# Nanobody substitutions against an ArsR family regulator

The target is an ArsR family transcriptional regulator from Arboricoccus pini.

Target sequence: MPAVLAALSDPTRLALVMVLAEHGEQPWGDFDLRIGKSTFSHHVKVLREAGLLHHRREGTRCWISLRRDLKSGYGEVLAMLLKLAADDPLVAELAATARLPLPA

Starting nanobody, numbered sequentially along the chain: QVQLVESGGGLVQPGGSLRLSCVDSRSIDSVYAMNWYRQAPGKERELVAALMIFDVTKYADSVKGRFTISRDNAKNTVYLQMRDLKPEDTAVYYCNLIIGGPPENNPWGQGTQVTVSS

The predicted pose of the binder on its target:
Amino acid sequence: MPAVLAALSDPTRLALVMVLAEHGEQPWGDFDLRIGKSTFSHHVKVLREAGLLHHRREGTRCWISLRRDLKSGYGEVLAMLLKLAADDPLVAELAATARLPLPA
Amino acid sequence: QVQLVESGGGLVQPGGSLRLSCVDSRSIDSVYAMNWYRQAPGKERELVAALMIFDVTKYADSVKGRFTISRDNAKNTVYLQMRDLKPEDTAVYYCNLIIGGPPENNPWGQGTQVTVSS
């Protein structure tokens, strides 16, 4: 529990999780958050070490997604946090500035 | 082969209700998100409602409080309950699943027409 709460205590990491919840698995290099690539890598590492992200390699591309196999109760906690985060102006703005392909 | 089938559209008076259904042959437990989009003539397709991983929901501002997205996993069906329908809700409604990997692999239904007019 503490590692998950710590991982979600940052607005950029909350925004990343919200984008992955909305759009599913995404390629590593397509996130246009207003931060540098080395900072983005740190945020992904923190989320992955907390057990929230799955990382899949396909040829030269790397894909990230939310783990769907979270322990019982964590999915509900995450759902409530994301609902509140959607109403947070900073998190909502960070998520909106991500440049992801629209579904076809 | 995945095939999405929408149903439940039609002609309705303002203030009326419709429930759209979208059926998939696969288990919808395993998808990341289930979406309803709509496209009015001459407009771009817009997201109306999403039911995401862990049952997180999102709605377009224009439909909040009037539309409810839900699912029935036993029937592999996602629903859009529309209440208090307005003429501006007139559009073709499409369901879409987010299954992971390249976005071009995400299935879409063929659409169902909703027309709201007096």
């Amino acid at each position: 529990m503490p590692a998950v709460l710590a991982a979600l205590s940052d607005p950029t990491r909350l925004a990343l999780v919200m984008v992955l919840a909305e759009h599913g698995e995404q390629p590593w290099g397509d996130f246009d958050l207003r931060i540098g690539k080395s900072t983005f890598s740190h945020h992904v590492k923190v989320l992955r070490e907390a057990g929230l992200l799955h990382h899949r390699r396909e040829g030269t591309r790397c894909w990230i997604s939310l783990r769907r196999d979270l322990k019982s109760g964590y999915g509900e906690v995450l759902a409530m946090l994301l609902k509140l985060a959607a109403d947070d102006p900073l998190v909502a703005e960070l998520a909106a500035t991500a440049r992801l392909p629209l579904p076809a | 082969q995945v095939q999405l089938v929408e149903s439940g559209g039609g002609l309705v008076q303002p203030g009326g209700s419709l429930r759209l259904s979208c059926v998939d042959s696969r288990s919808i437990d395993s998808v990341y998100a289930m979406n309803w989009y709509r496209q009015a003539p001459g407009k771009e397709r817009e997201l109306v409602a999403a039911l995401m991983i862990f049952d997180v929901t999102k709605y377009a501002d224009s439909v909040k409080g009037r539309f409810t997205i839900s699912r029935d996993n036993a029937k592999n069906t996602v629903y859009l309950q529309m209440r208090d329908l307005k003429p501006e809700d007139t559009a073709v409604y499409y369901c879409n699943l987010i299954i992971g990997g390249p976005p071009e692999n995400n299935p879409w239904g063929q659409g169902t027409q909703v027309t709201v007019s007096s």

All structures are computed, and each effect comes from comparing predicted interfaces rather than from measurement.

## Candidate 1

Problem: The starting nanobody is the first parent sequence, meaning the best design so far. What does F54E, in its CDR2, do?

Solution: It is predicted to destabilize the complex. The binder's F54 rests against target L70, G75 and L78, whereas the glutamate variant finds no reliable pose. This greasy patch probably cannot compensate a charge for losing its surrounding water.

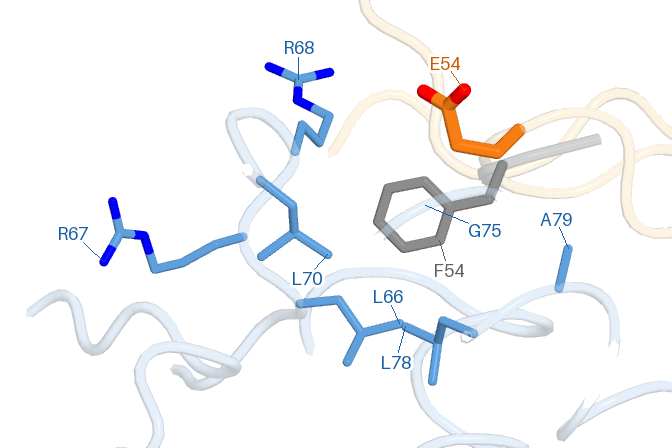
F54E overlaid on the parent's pose near target L70, G75 and L78, with the old side chain gray, the new one orange and target residues blue. Throughout, dashed lines are the polar contacts of just the one model drawn; the text counts only contacts that most of the models share.

## Candidate 2

Problem: How does A33P+F54G, spanning CDR1 and CDR2, compare with the parent sequence?

Solution: Predicted affinity falls, and the binding position becomes uncertain. Glycine removes the ring that covered the target's leucines, while proline constrains the backbone where A33 only grazed target A21 and E22. Either could be responsible.

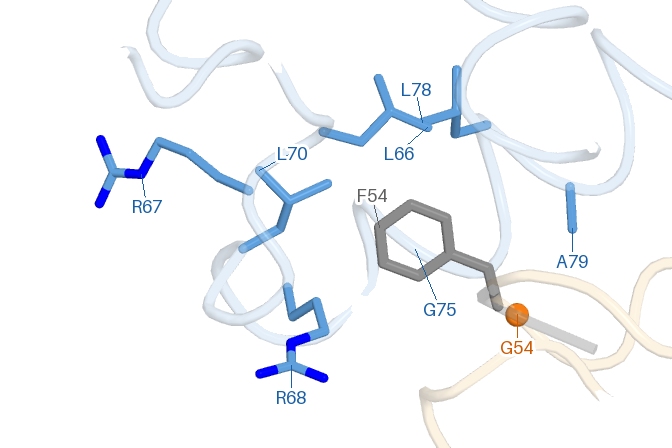
F54G overlaid on the parent's pose near target L70, G75 and L78.

## Candidate 3

Problem: What follows from Y32N+M52N+P102I, one substitution in each CDR?

Solution: Predicted affinity is about the same. N32 gives up tyrosine's contacts with target S65 and R68, keeps G24, and hydrogen-bonds to the backbone of L20 and A21. N52 lies against target A21 and E22 as methionine did, while I102 only brushes W63, where proline packed. With neighboring contacts also shifting, gains and losses may cancel.

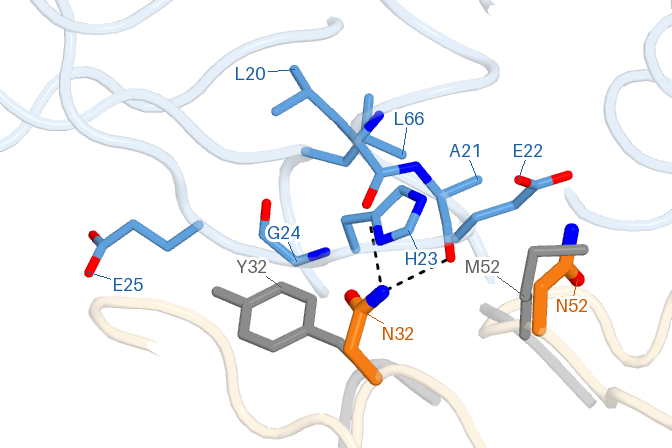
Y32N and M52N beside target L20, A21, E22 and G24.

## Candidate 4

Problem: Does G101S in CDR3 make a difference?

Solution: The predicted stability of the complex hardly moves. Glycine's backbone hydrogen bond to target E25 gives way to serine packing against target W63, apparently an even trade.

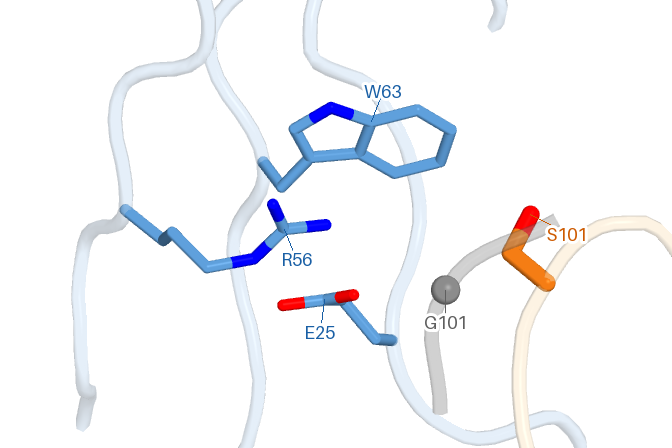
G101S with target E25, R56 and W63.

## Candidate 5

Problem: What is the effect of S30D in CDR1?

Solution: The candidate is predicted to bind about as tightly as the parent sequence. Serine and aspartate both make a backbone hydrogen bond to target R68, and the added negative charge forms no salt bridge, which may explain the indifference.

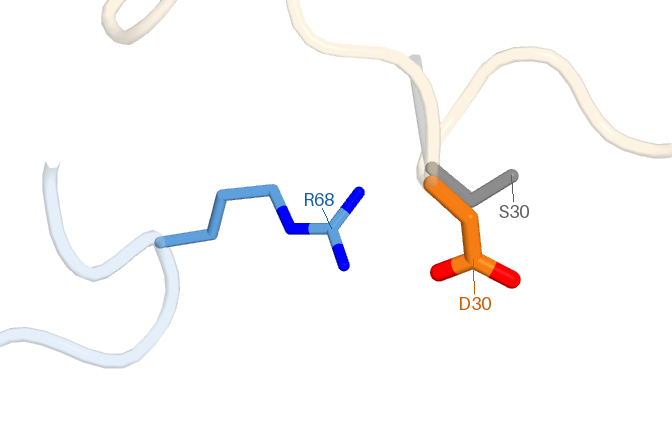
S30D beside target R68.

## Candidate 6

Problem: How does Y32F+N96D+G101P, in CDR1 and CDR3, fare?

Solution: It is predicted to bind more weakly, with no dependable pose. F32 lacks the hydroxyl available for hydrogen bonding to target S65, P101 stiffens a backbone that bonded to target E25, and D96 adds charge where there was no steady target contact. Their effects cannot be separated.

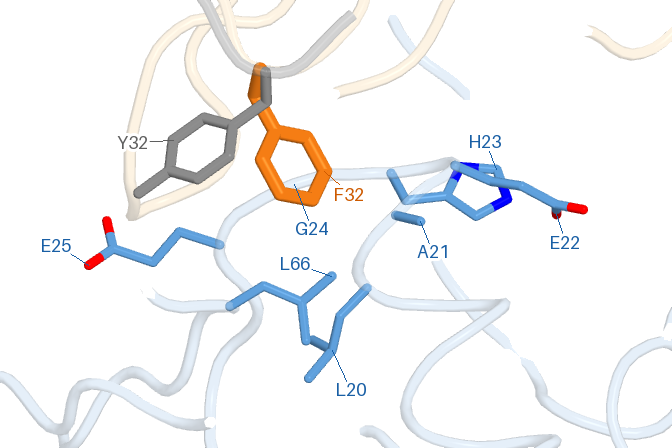
Y32F overlaid on the parent's pose near target G24, E25 and L66.

## Candidate 7

Problem: What happens with Y32H alone?

Solution: Predicted affinity is essentially unchanged. Histidine keeps the contact with target G24 but loses those with S65 and R68, including the hydrogen bond. Those tyrosine contacts therefore seem dispensable here.

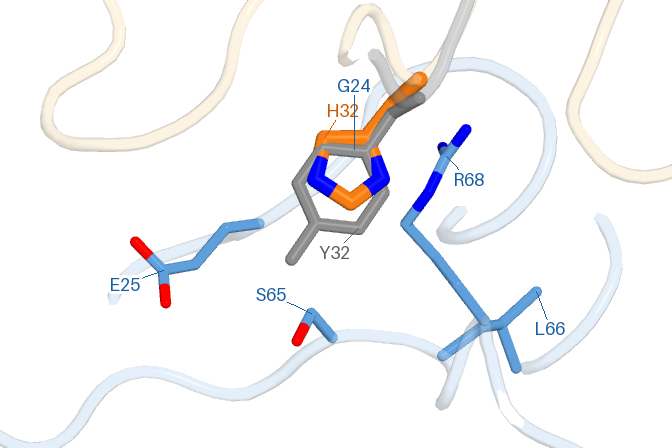
Y32H with target G24, S65 and R68.

## Candidate 8

Problem: What does M52K in CDR2 do?

Solution: It is predicted to stabilize the complex and is carried into the parent sequence. Methionine lay against target A21 and E22, while lysine makes only glancing contact with E22. Elsewhere, the binder's D29 gains a backbone hydrogen bond to target R68, and Y32 packs and hydrogen-bonds at target L66. Y32's packing against S65 is lost, as are the bonds from binder K58 to E22 and G101 to E25. A positive charge near E22 is plausibly helpful, but these contacts do not clearly explain the gain.

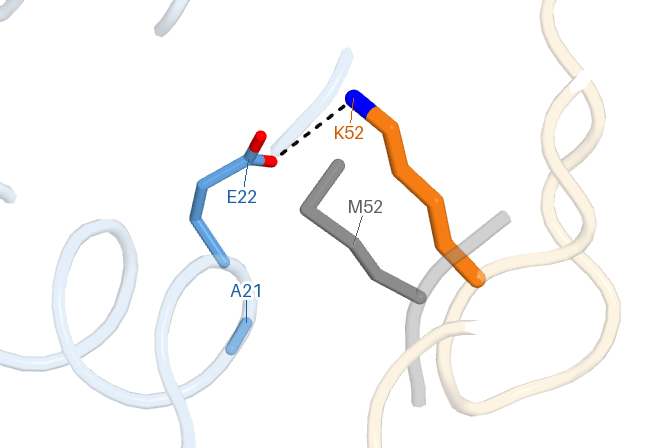
M52K beside target A21 and E22.

## Candidate 9

Problem: How does V31S+I53D, in CDR1 and CDR2, affect the new parent sequence?

Solution: Predicted affinity falls sharply, and no convincing pose remains. V31 only skimmed target R68, but I53 sat against A21, L66 and R68. Losing that nonpolar packing may matter, though both substitutions could contribute.

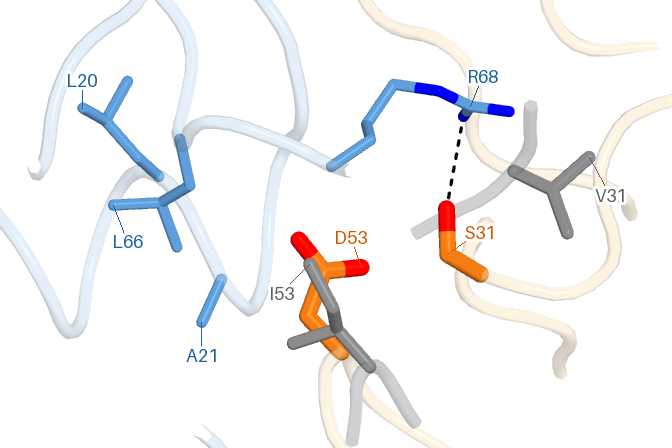
I53D and V31S with target A21, L66 and R68.

## Candidate 10

Problem: What comes of V31I+I98T, in CDR1 and CDR3?

Solution: The candidate is predicted to bind more tightly and becomes the parent sequence. I31 makes a backbone hydrogen bond to target R68, which valine scarcely reached. T98 packs against target H23 as isoleucine did, and the binder's I53 loses touch with target L66. The new bond may help, but neither substitution can take sole credit.

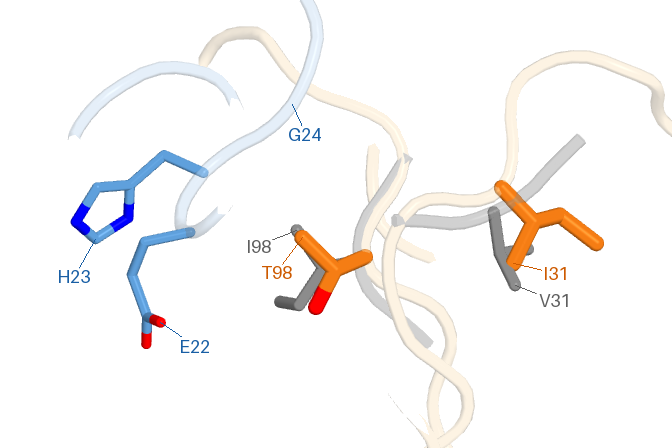
I98T and V31I, with target E22, H23 and G24 drawn.

## Candidate 11

Problem: What is the result of A33R+K52A+T98I, across all three CDRs?

Solution: The set is predicted to destabilize the complex. In the parent sequence, K52 now forms a salt bridge with target E22, and A33 has no steady contact. Here A52 loses contact, R33 takes over the bridge, and I98 stays against target H23. Supplying the charge from position 33 may be a poor replacement, though three changes leave this uncertain.

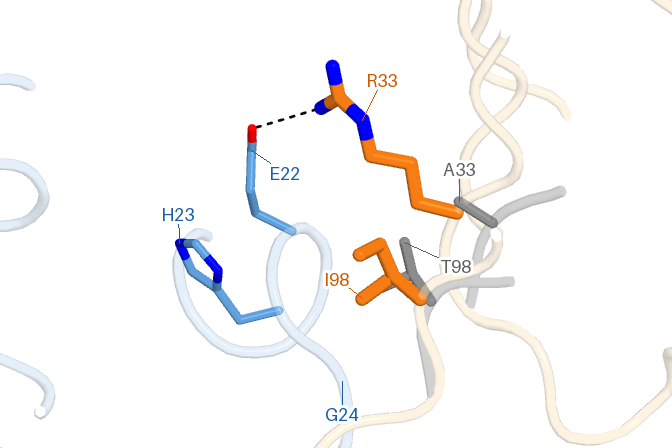
T98I and A33R with target E22, H23 and G24.

## Candidate 12

Problem: How does I31S+A33R, both in CDR1, compare?

Solution: It is predicted to bind much more weakly, without a trustworthy pose. Serine shrinks the residue whose backbone bonded to target R68, while arginine adds bulk and charge at a position that made no steady contact. The pair alone cannot show which matters.

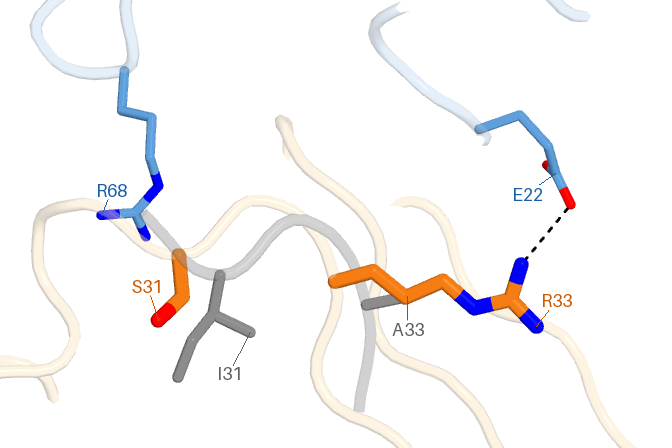
I31S and A33R with target E22 and R68.

## Candidate 13

Problem: What does A33R do by itself?

Solution: Predicted affinity drops steeply, again with no settled pose. Arginine is thus enough to cause a large loss in this parent sequence. Perhaps its long, charged side chain fits poorly among the present neighbors, but there are no contacts to confirm this.

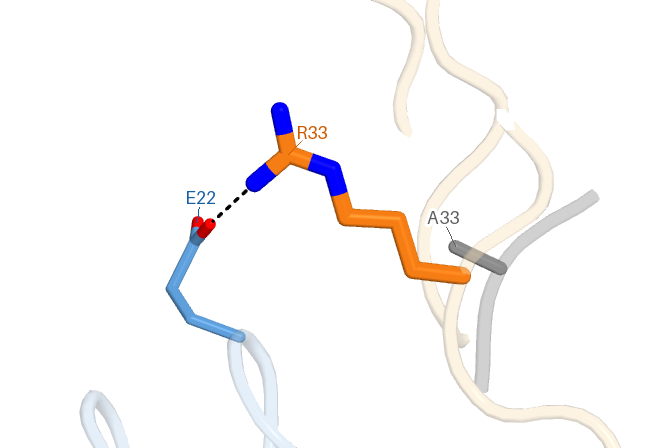
A33R near target E22.

## Candidate 14

Problem: What is the effect of I31S+I53D?

Solution: The pair is predicted to destabilize the complex greatly, leaving its geometry unresolved. The substitutions replace the binder's I31, bonded to target R68, and I53, packed against A21 and R68. As in candidate 9, serine and aspartate together appear to suit this surface poorly.

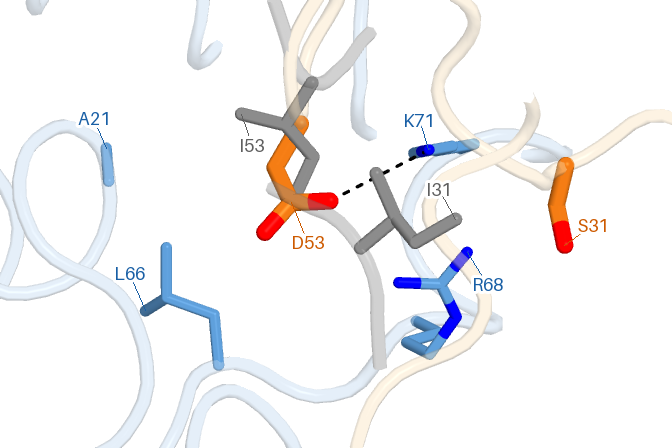
I53D and I31S with target A21, L66 and R68.

## Candidate 15

Problem: How does A33R+I53D fare?

Solution: This candidate is predicted to bind far more weakly, and it cannot be placed reliably on the target. Two charges replace the largely uninvolved A33 and the I53 that lay against target A21 and R68. Aspartate does not rescue the arginine in this background.

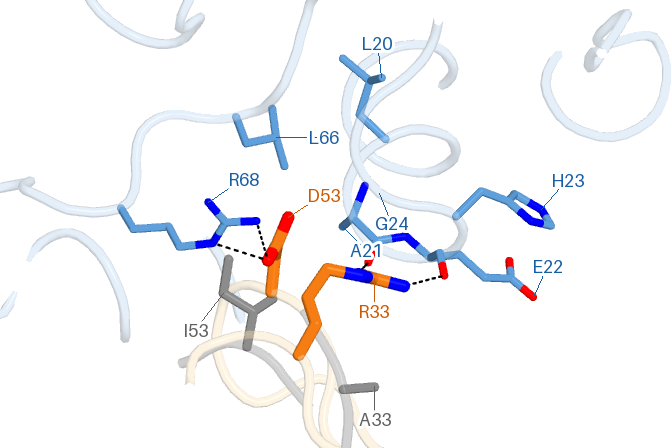
I53D and A33R with target A21, E22, G24 and R68.

## Candidate 16

Problem: What does I53D do by itself?

Solution: There is a large fall in predicted affinity. D53 forms a salt bridge with target R68 but loses isoleucine's contact with A21. The binder's Y32 leaves target L66 for E25, and I99 loses its backbone hydrogen bond with E25. The new bridge apparently cannot make up for these losses.

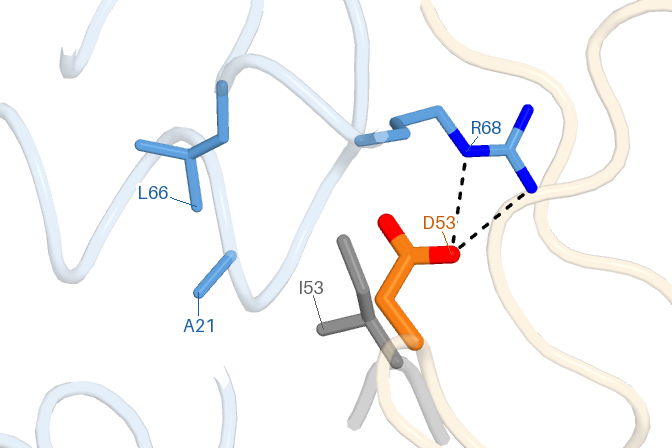
I53D with target A21, L66 and R68.

## Candidate 17

Problem: What follows from A33R+I53D+T98I?

Solution: It is predicted to bind much more tightly, and all three substitutions are kept. D53 trades isoleucine's contact with target R68 for L66, stays against A21 and adds a backbone hydrogen bond to it. R33, unlike alanine, packs against target G24, although it sits near the like charge of R68. I98 retains the H23 contact. The binder's K52 and V56 gain packing against target E22 and L82, respectively, while D29 and I31 lose their bonds to R68 and Y32 leaves G24.

Only T98I separates this from candidate 15, so isoleucine is decisive in this background. It may help seat the loops so that R33 and D53 fit, but its own contact does not explain the reversal.

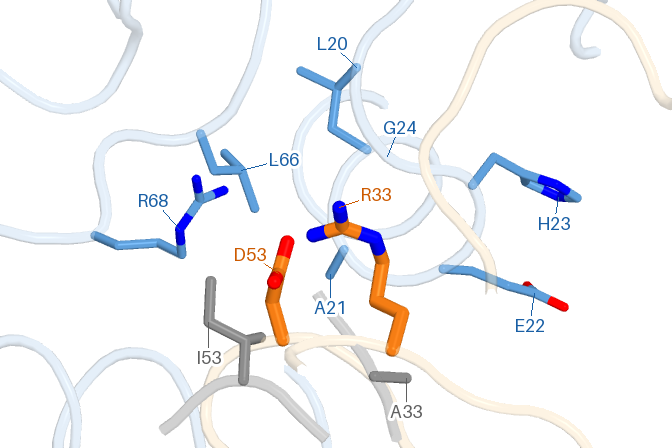
I53D and A33R with target A21, G24, L66 and R68.

## The resulting design

Candidate 17 is the best overall, with a confidently modelled interface and much higher predicted affinity than the start. It carries V31I+A33R+M52K+I53D, with position 98 back to isoleucine.

Final sequence: QVQLVESGGGLVQPGGSLRLSCVDSRSIDSIYRMNWYRQAPGKERELVAALKDFDVTKYADSVKGRFTISRDNAKNTVYLQMRDLKPEDTAVYYCNLIIGGPPENNPWGQGTQVTVSS

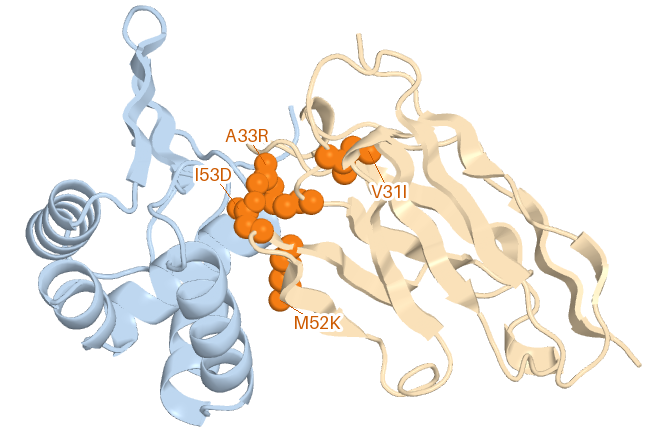
The final complex, with the target pale blue, the binder pale orange and side chains that differ from the start as orange spheres.

## What the predictions favor

The predictions favor a large hydrophobic side chain at binder position 54, where phenylalanine covers target L66, L70, G75, L78 and A79. Beside it, the untested V56 meets A79 and L82. They also favor lysine at binder position 52, paired with target E22.

At binder position 53, the preference seems to be for a residue that stays against target A21. Isoleucine does so, while aspartate succeeds only together with R33 and I98, the latter resting on target H23. In the final model, the binder's I99 and G101 also hold target E25 through backbone hydrogen bonds. Binder positions 30, 32 and 101 tolerate some polar replacements.

The predictions argue against glutamate at binder position 54, and against introducing R33 or D53 without both partners in that trio. A new salt bridge, whether to target E22 or R68, is not enough to raise predicted affinity when other contacts are lost.